# Reshaping a minibinder against an insect dehydrogenase

The surface covered by the binder took in a helix, a neighbouring strand and a loop of dehydrogenase/reductase SDR family member 11 from Homalodisca liturata, or possibly of one domain of it. All structures and outcomes here were computed, and none was verified by experiment.

Target: MKKRNNEHGHVIMINSVAAHTSQYPIGGMYYASKHGVKVLAMCLRKELADRNSTIKVTCVSPGRTRTDIAGTPPPEWIAMEASDVATAVVNVLSASPVTQICEVIMTPVPTKFTIY

Starting binder, 66 residues: DESIEEAREYLKELAEGYKKSGSEEGQLMAEILEAIAEQLPEKKFKNEETIRQAVRGFMMAFMAFQ

Structure prediction before any mutation:
Amino acid sequence: MKKRNNEHGHVIMINSVAAHTSQYPIGGMYYASKHGVKVLAMCLRKELADRNSTIKVTCVSPGRTRTDIAGTPPPEWIAMEASDVATAVVNVLSASPVTQICEVIMTPVPTKFTIY
Amino acid sequence: DESIEEAREYLKELAEGYKKSGSEEGQLMAEILEAIAEQLPEKKFKNEETIRQAVRGFMMAFMAFQ
Repeated sequence: MKKRNNEHGHVIMINSVAAHTSQYPIGGMYYASKHGVKVLAMCLRKELADRNSTIKVTCVSPGRTRTDIAGTPPPEWIAMEASDVATAVVNVLSASPVTQICEVIMTPVPTKFTIY
Repeated sequence: DESIEEAREYLKELAEGYKKSGSEEGQLMAEILEAIAEQLPEKKFKNEETIRQAVRGFMMAFMAFQ
């Protein structure tokens, strides 16, 4: 059932820029896992499309982001804040009803982590 | 409005769960969830299940950080 019609739901998956590159040779499983999350989002989006659902799926892949854990990352490093990632998510949710932003890749500036 | 408030409460509860992990990734997810709850627009979420599905995706991503 639950094809109740015009569902405006939105699945947000927070991932990592590691889903789009493999620049850290040690930790290959970490990078493979992040690519796996991206593939899972793609699979979910296809399943929803096959069911004619309007539920959207967005994968947000932030780079270096600061946490409240002391020294993570060190204060002198350039990093985004959790609120920066949150702002991106809210913007994604604000897209028009027919617009699905599929991926958001975001990094702090300056950065030496380049994706394209 | 009430749907938005319910979503905020849900996001904060999820954030608390992630904080209990004690990991850097869990703390980061908790901070992001709390920030979303504070920035959530006045528009309501149409489907609480969508938020729950995002939580499952978040948990998978943080396990992969290890």

The binder's second helix lay across the target's Thr65–Thr72 loop and the helix carrying Ala82 to Val89, while its strand reached the target's Ile12. Each mutant was built from and compared with the reference, the best design so far.

## 1. E31A, I36L, A54L and F65Y

Binder Glu31 hydrogen-bonded to the backbone of target Asp68, Ile36 touched target Ala86 and Val89, Phe65 met target Tyr30, and Ala54 had no steady partner. Computed binding went down. In a shifted pose, Leu54 reached target Leu93, but the Asp68 bond and the Ala86 and Tyr30 contacts vanished, probably outweighing that gain.

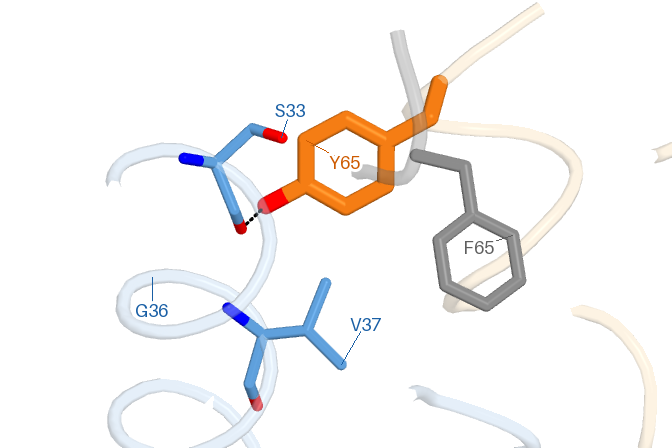
F65Y near target Ser33, Gly36 and Val37, with the old side chain gray, the new one orange and the target blue. Each close-up shows one of several predicted models, with close polar atoms joined by dashes; the text goes by what most predictions agree on, which may be fewer bonds.

## 2. L40Q

Binder Leu40 only grazed target Val90 and Leu93. The mutant was predicted to bind far worse and had no reliable pose. Such light contacts hardly explain this; the hydrophobic leucine may have supported the binder's own fold.

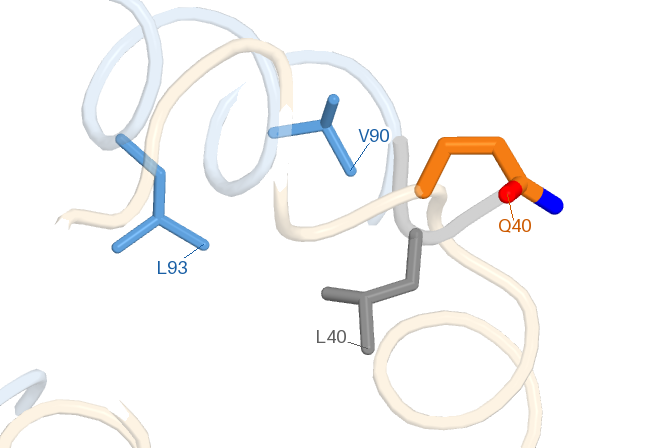
L40Q laid onto the earlier pose, beside target Val90 and Leu93.

## 3. T50Y

Thr50, in the binder's third helix, made no lasting target contact. With tyrosine, the modelled interaction got stronger, and the mutant became the reference. The pose shifted, with Tyr50 resting on target His8 and hydrogen-bonding to target Lys56, while binder Ile51 met target Leu93. The longer side chain probably bridged a gap that threonine could not.

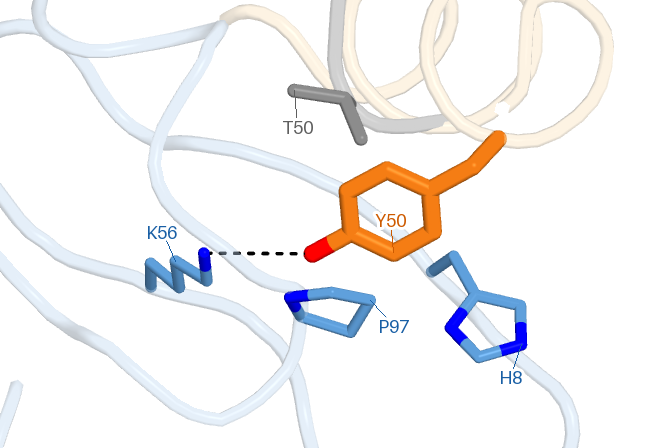
T50Y with target His8, Lys56 and Pro97.

## 4. E24R, E31K, F58W and M59K

Binder Glu24 touched target Ile69 and Thr72, Glu31 sat by the like-charged target Asp68, and Phe58 covered target Ile12, Val89 and Leu93; Met59 had no steady partner. Computed binding fell. Lys31 formed a salt bridge with Asp68 but lost the backbone bond, and Trp58 lost Val89. Pairing opposite charges was apparently not enough to offset the other changes.

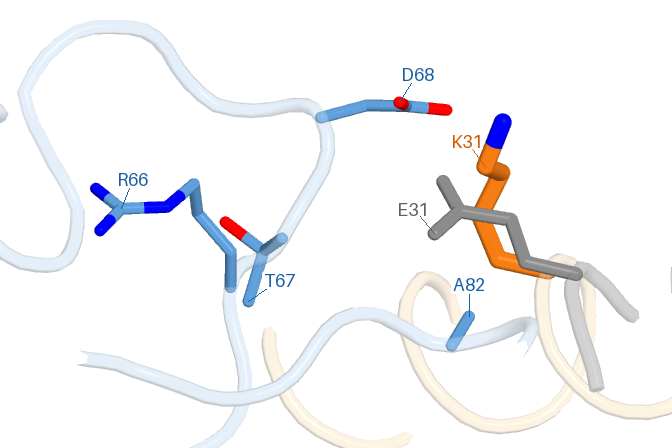
E31K with target Arg66, Thr67, Asp68 and Ala82.

## 5. E24A

Glu24, early in the binder's second helix, lay against target Ile69 and Thr72. Predicted binding stayed about level, and the reference was kept. Alanine only brushed Ile69, suggesting that the glutamate's contacts had contributed little.

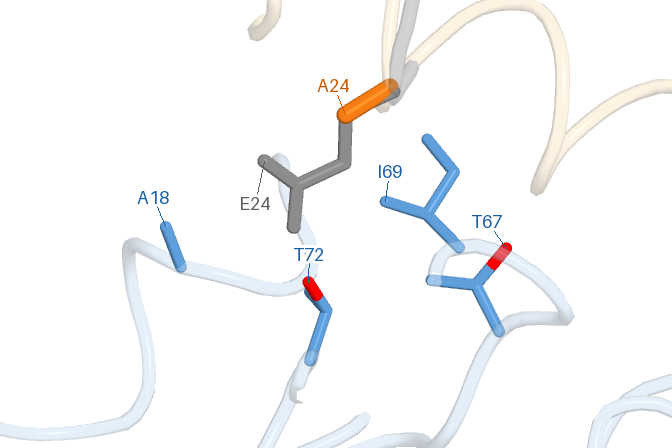
E24A with target Ala18, Thr67, Ile69 and Thr72.

## 6. Q39S, L40S and F65L

Binder Gln39 hydrogen-bonded to target Ser83 and Thr87, Leu40 skimmed target Val90 and Leu93, and Phe65 now lacked a steady partner. The modelled interaction became much weaker, with no dependable pose. Serine was probably too short to replace glutamine's bonds, although a polar residue at position 40 had already caused such a collapse alone.

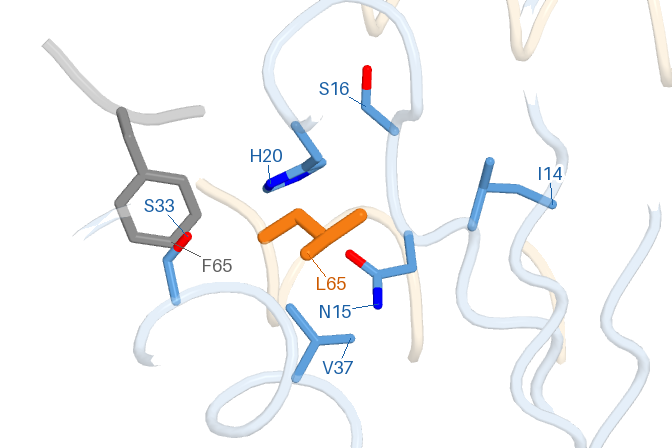
F65L laid onto the earlier pose, near target Ile14, Ser16, Ser33 and Val37.

## 7. I51P

Ile51, in the binder's third helix, leaned on target Leu93. This mutant was predicted to bind worse. Proline met target Gly9 instead, the pose moved, and binder Lys43 lost target Val90 and Asn91. Lacking a backbone NH, proline may also have distorted the helix.

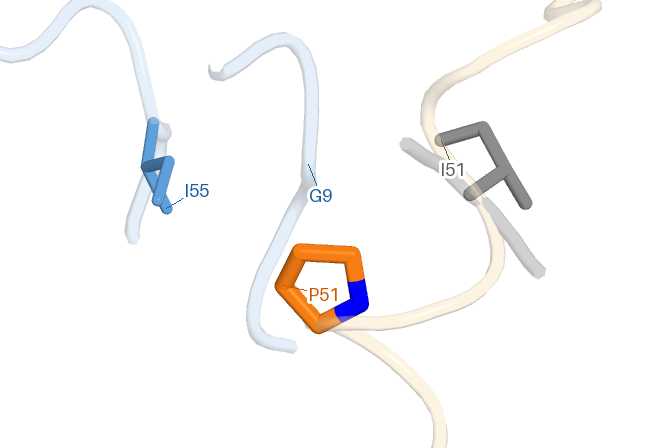
I51P with target Gly9 and Ile55.

## 8. I32W

Ile32, midway along the binder's second helix, nestled against target Ala82 and Val85. Computed binding dropped steeply. Tryptophan added target Ile14, Pro62 and Thr65, but binder Ala35 and Ala61 lost contacts elsewhere. The bulky ring probably propped the surfaces apart, despite touching more residues.

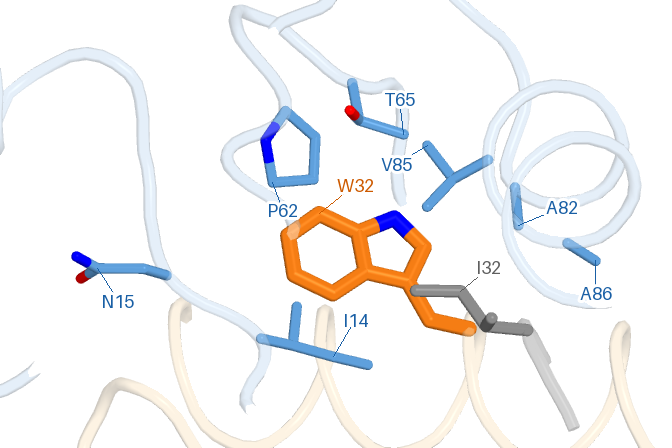
I32W among target Ile14, Pro62, Thr65, Ala82 and Val85.

## 9. E24V, I36V and K46Y

Binder Glu24 touched target Ile69 and Thr72, Ile36 touched target Ala86 and Val89, and the loop residue Lys46 had no steady partner. The mutant was predicted to bind better and became the reference. Both valines kept the old contacts, while Tyr46 spread over target Ala95, Ser96 and Pro97. Rings stack well on proline, making this a plausible contributor, though it was never tested alone.

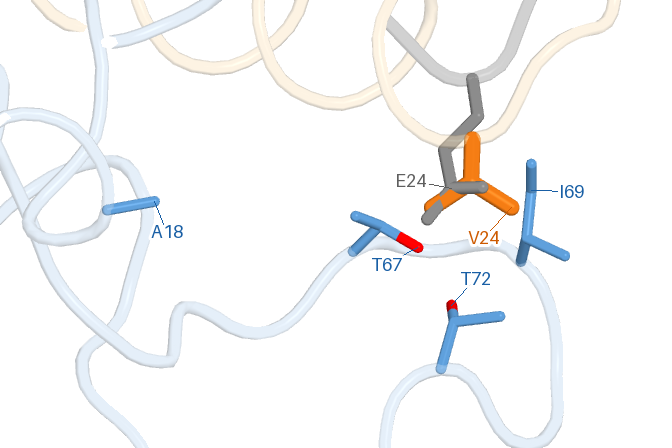
E24V with target Ala18, Thr67, Ile69 and Thr72.

## 10. E31S, A35T and F65L

Binder Glu31 contacted target Thr67 and Asp68, Ala35 faced target Ser83, and Phe65 now lay on target Val37 and Leu40. The modelled interaction weakened. Ser31 still bonded to Asp68 and Leu65 moved to target Met13. Thr35 reached target Ala86, perhaps crowding binder Gln39, which lost that contact and its bonds to the target backbone.

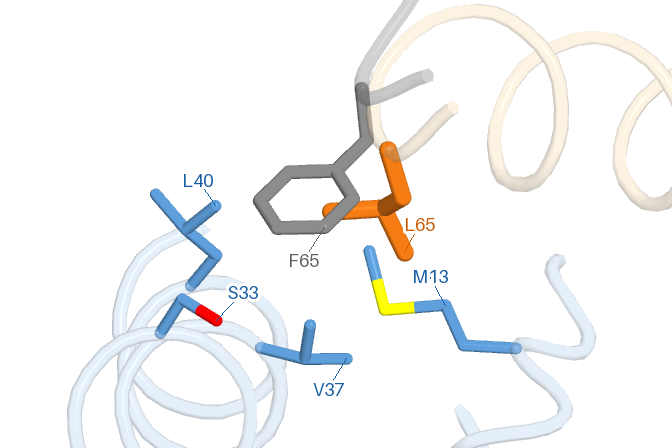
F65L with target Met13, Ser33, Val37 and Leu40.

## 11. M29K

Met29, on the binder's second helix, touched Ile14 of the target's strand. Lysine sent computed binding down. It found no steady partner, probably because a charged tip suited this hydrophobic spot poorly.

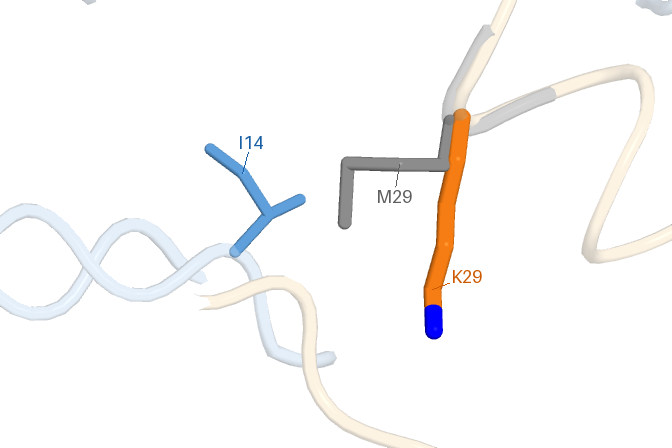
M29K beside target Ile14.

## 12. F45H

Phe45, in a binder loop, covered target Val90, Leu93 and Ser94. The prediction was for worse binding. Histidine held none of these, and binder Lys43 and Tyr46 also lost contacts. The smaller, more polar ring seemed unable to anchor the loop.

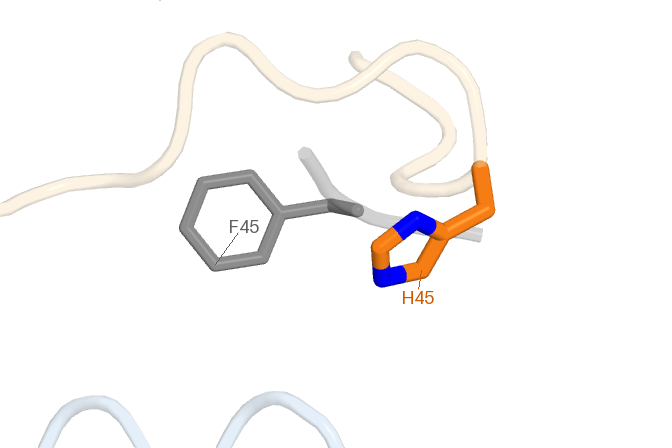
F45H, with no target residue close enough to draw.

## 13. S23T, F58I, F62Y and A64Q

Binder Phe58 lay on target Ile12 and Ile14, Ser23 grazed target Ile69, Phe62 grazed target Met13 and Ile14, and Ala64 had no steady partner. Computed binding went up, making this the reference. Ile58 kept Ile12, the other new side chains touched little, and binder Gly57 and Met59 gained backbone hydrogen bonds with Ile12. Strand-friendly isoleucine may have helped the strands pair, but no substitution was isolated.

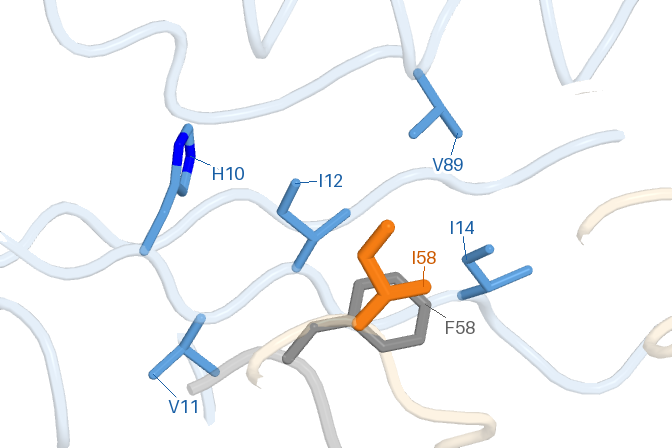
F58I with target His10, Val11, Ile12, Ile14 and Val89.

## 14. I32L, Q39E, F45S and M59Y

Binder Ile32, Gln39 and Phe45 lined the target helix from Ala82 to Ser94, and Met59 paired with target Ile12 and Ile14. The mutant was predicted to bind much worse. In a shifted pose, Leu32 lost Ala82, Glu39 lost the hydrogen bonds, Ser45 lost contact and Tyr59 paired with target His10 and Ile12. Disturbing several anchors together probably caused the drop.

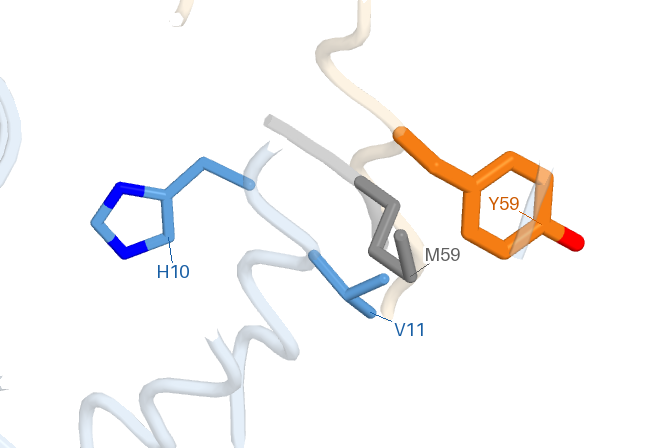
M59Y with target His10 and Val11.

## 15. Q66H

The binder's last residue, Gln66, only brushed target Met29. The modelled interaction was essentially unchanged, so the reference stayed. Histidine found no steady partner, as might be expected at a loose chain end.

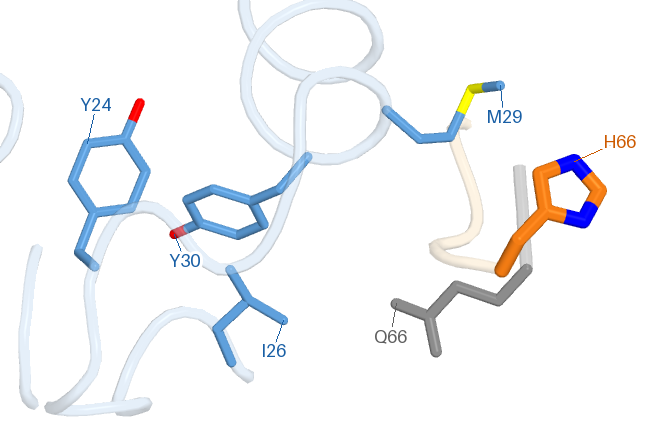
Q66H near target Tyr24, Ile26, Met29 and Tyr30.

## 16. E25M, M59F and F65L

Binder Glu25 had no steady partner, Met59 paired with the target strand, and Phe65 now touched target Met29, Ala32 and Ser33. Computed binding held about steady, and the substitutions were not kept. Met25 reached target Ala18, Phe59 preserved the backbone pairing, and Leu65 retained only Ser33. Small gains and losses may have cancelled.

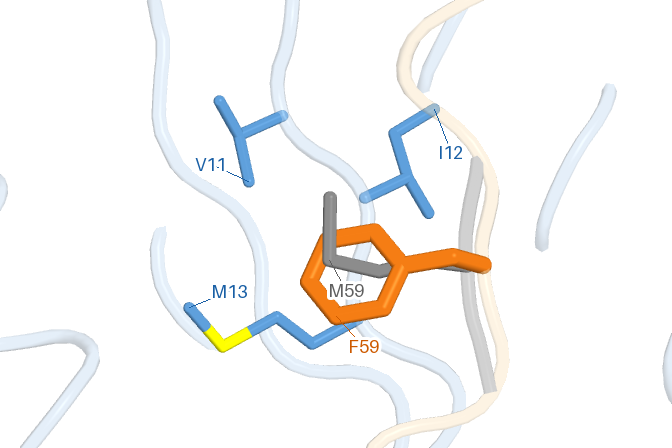
M59F with target Val11, Ile12 and Met13.

## 17. V24I, F45L and I58R

Binder Val24 touched target Ile69 and Thr72, Phe45 covered target Val90, Leu93 and Ser94, and Ile58 sat on target Ile12. The modelled interaction got far weaker. Ile24 kept its contacts, but the pose shifted, Leu45 only skimmed Ser94 and Arg58 lost its partner. Losing a ring and placing a charge by Ile12 could both have hurt.

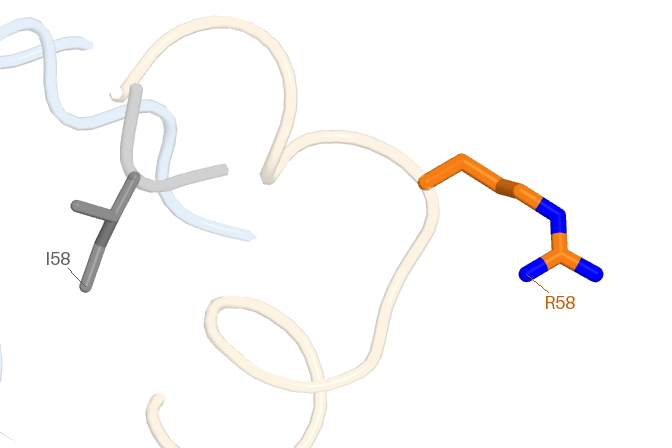
I58R, with no target residue close enough to draw.

## 18. E31D, Q39M, K44I and M63L

Binder Glu31 hydrogen-bonded to target Asp68, Gln39 to target Ser83 and Thr87, and Met63 to target Ser33; Lys44 grazed target Ser94. Computed binding went down sharply. Asp31 kept its bond and Ile44 met target Leu93, but the pose moved, Met39 lost the hydrogen bonds and Leu63 lost contact. Those losses probably contributed, with no single culprit identifiable.

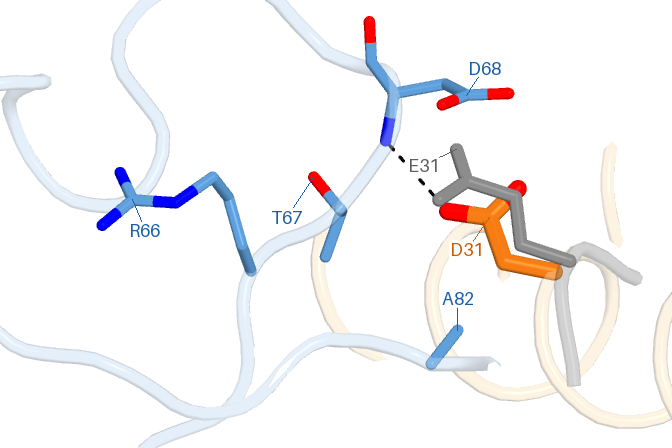
E31D with target Arg66, Thr67, Asp68 and Ala82.

## What the target wants

The best design was mutant 13, carrying S23T, E24V, I36V, K46Y, T50Y, F58I, F62Y and A64Q. It was predicted to bind far better than the start, with a confidently modelled interface.

Final binder: DESIEEAREYLKELAEGYKKSGTVEGQLMAEILEAVAEQLPEKKFYNEEYIRQAVRGIMMAYMQFQ

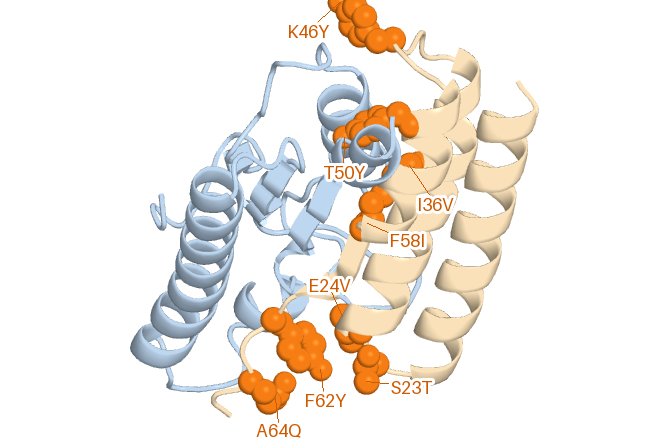
The final complex, with the target pale blue, the binder pale orange and the substituted side chains as orange spheres.

Along the target's Ala82–Ser94 helix, the predictions favored a binder with compact hydrophobic residues at 32, 36 and 51, and phenylalanine at 45. They also favored keeping Ala35, the hydrogen-bonding Gln39 and Glu31, though these were only changed in combinations. Tyrosines at binder positions 46 and 50 extended the interface to target Pro97 and His8.

Against the target's Ile12–Ile14 strand, the models preferred backbone pairing, supported by hydrophobic side chains at binder positions 29, 58 and 59. Positions 24 and 66 appeared tolerant. The predictions argued against a bulky ring at 32, polar residues at 40 or 45, a charge at 29, and proline at 51.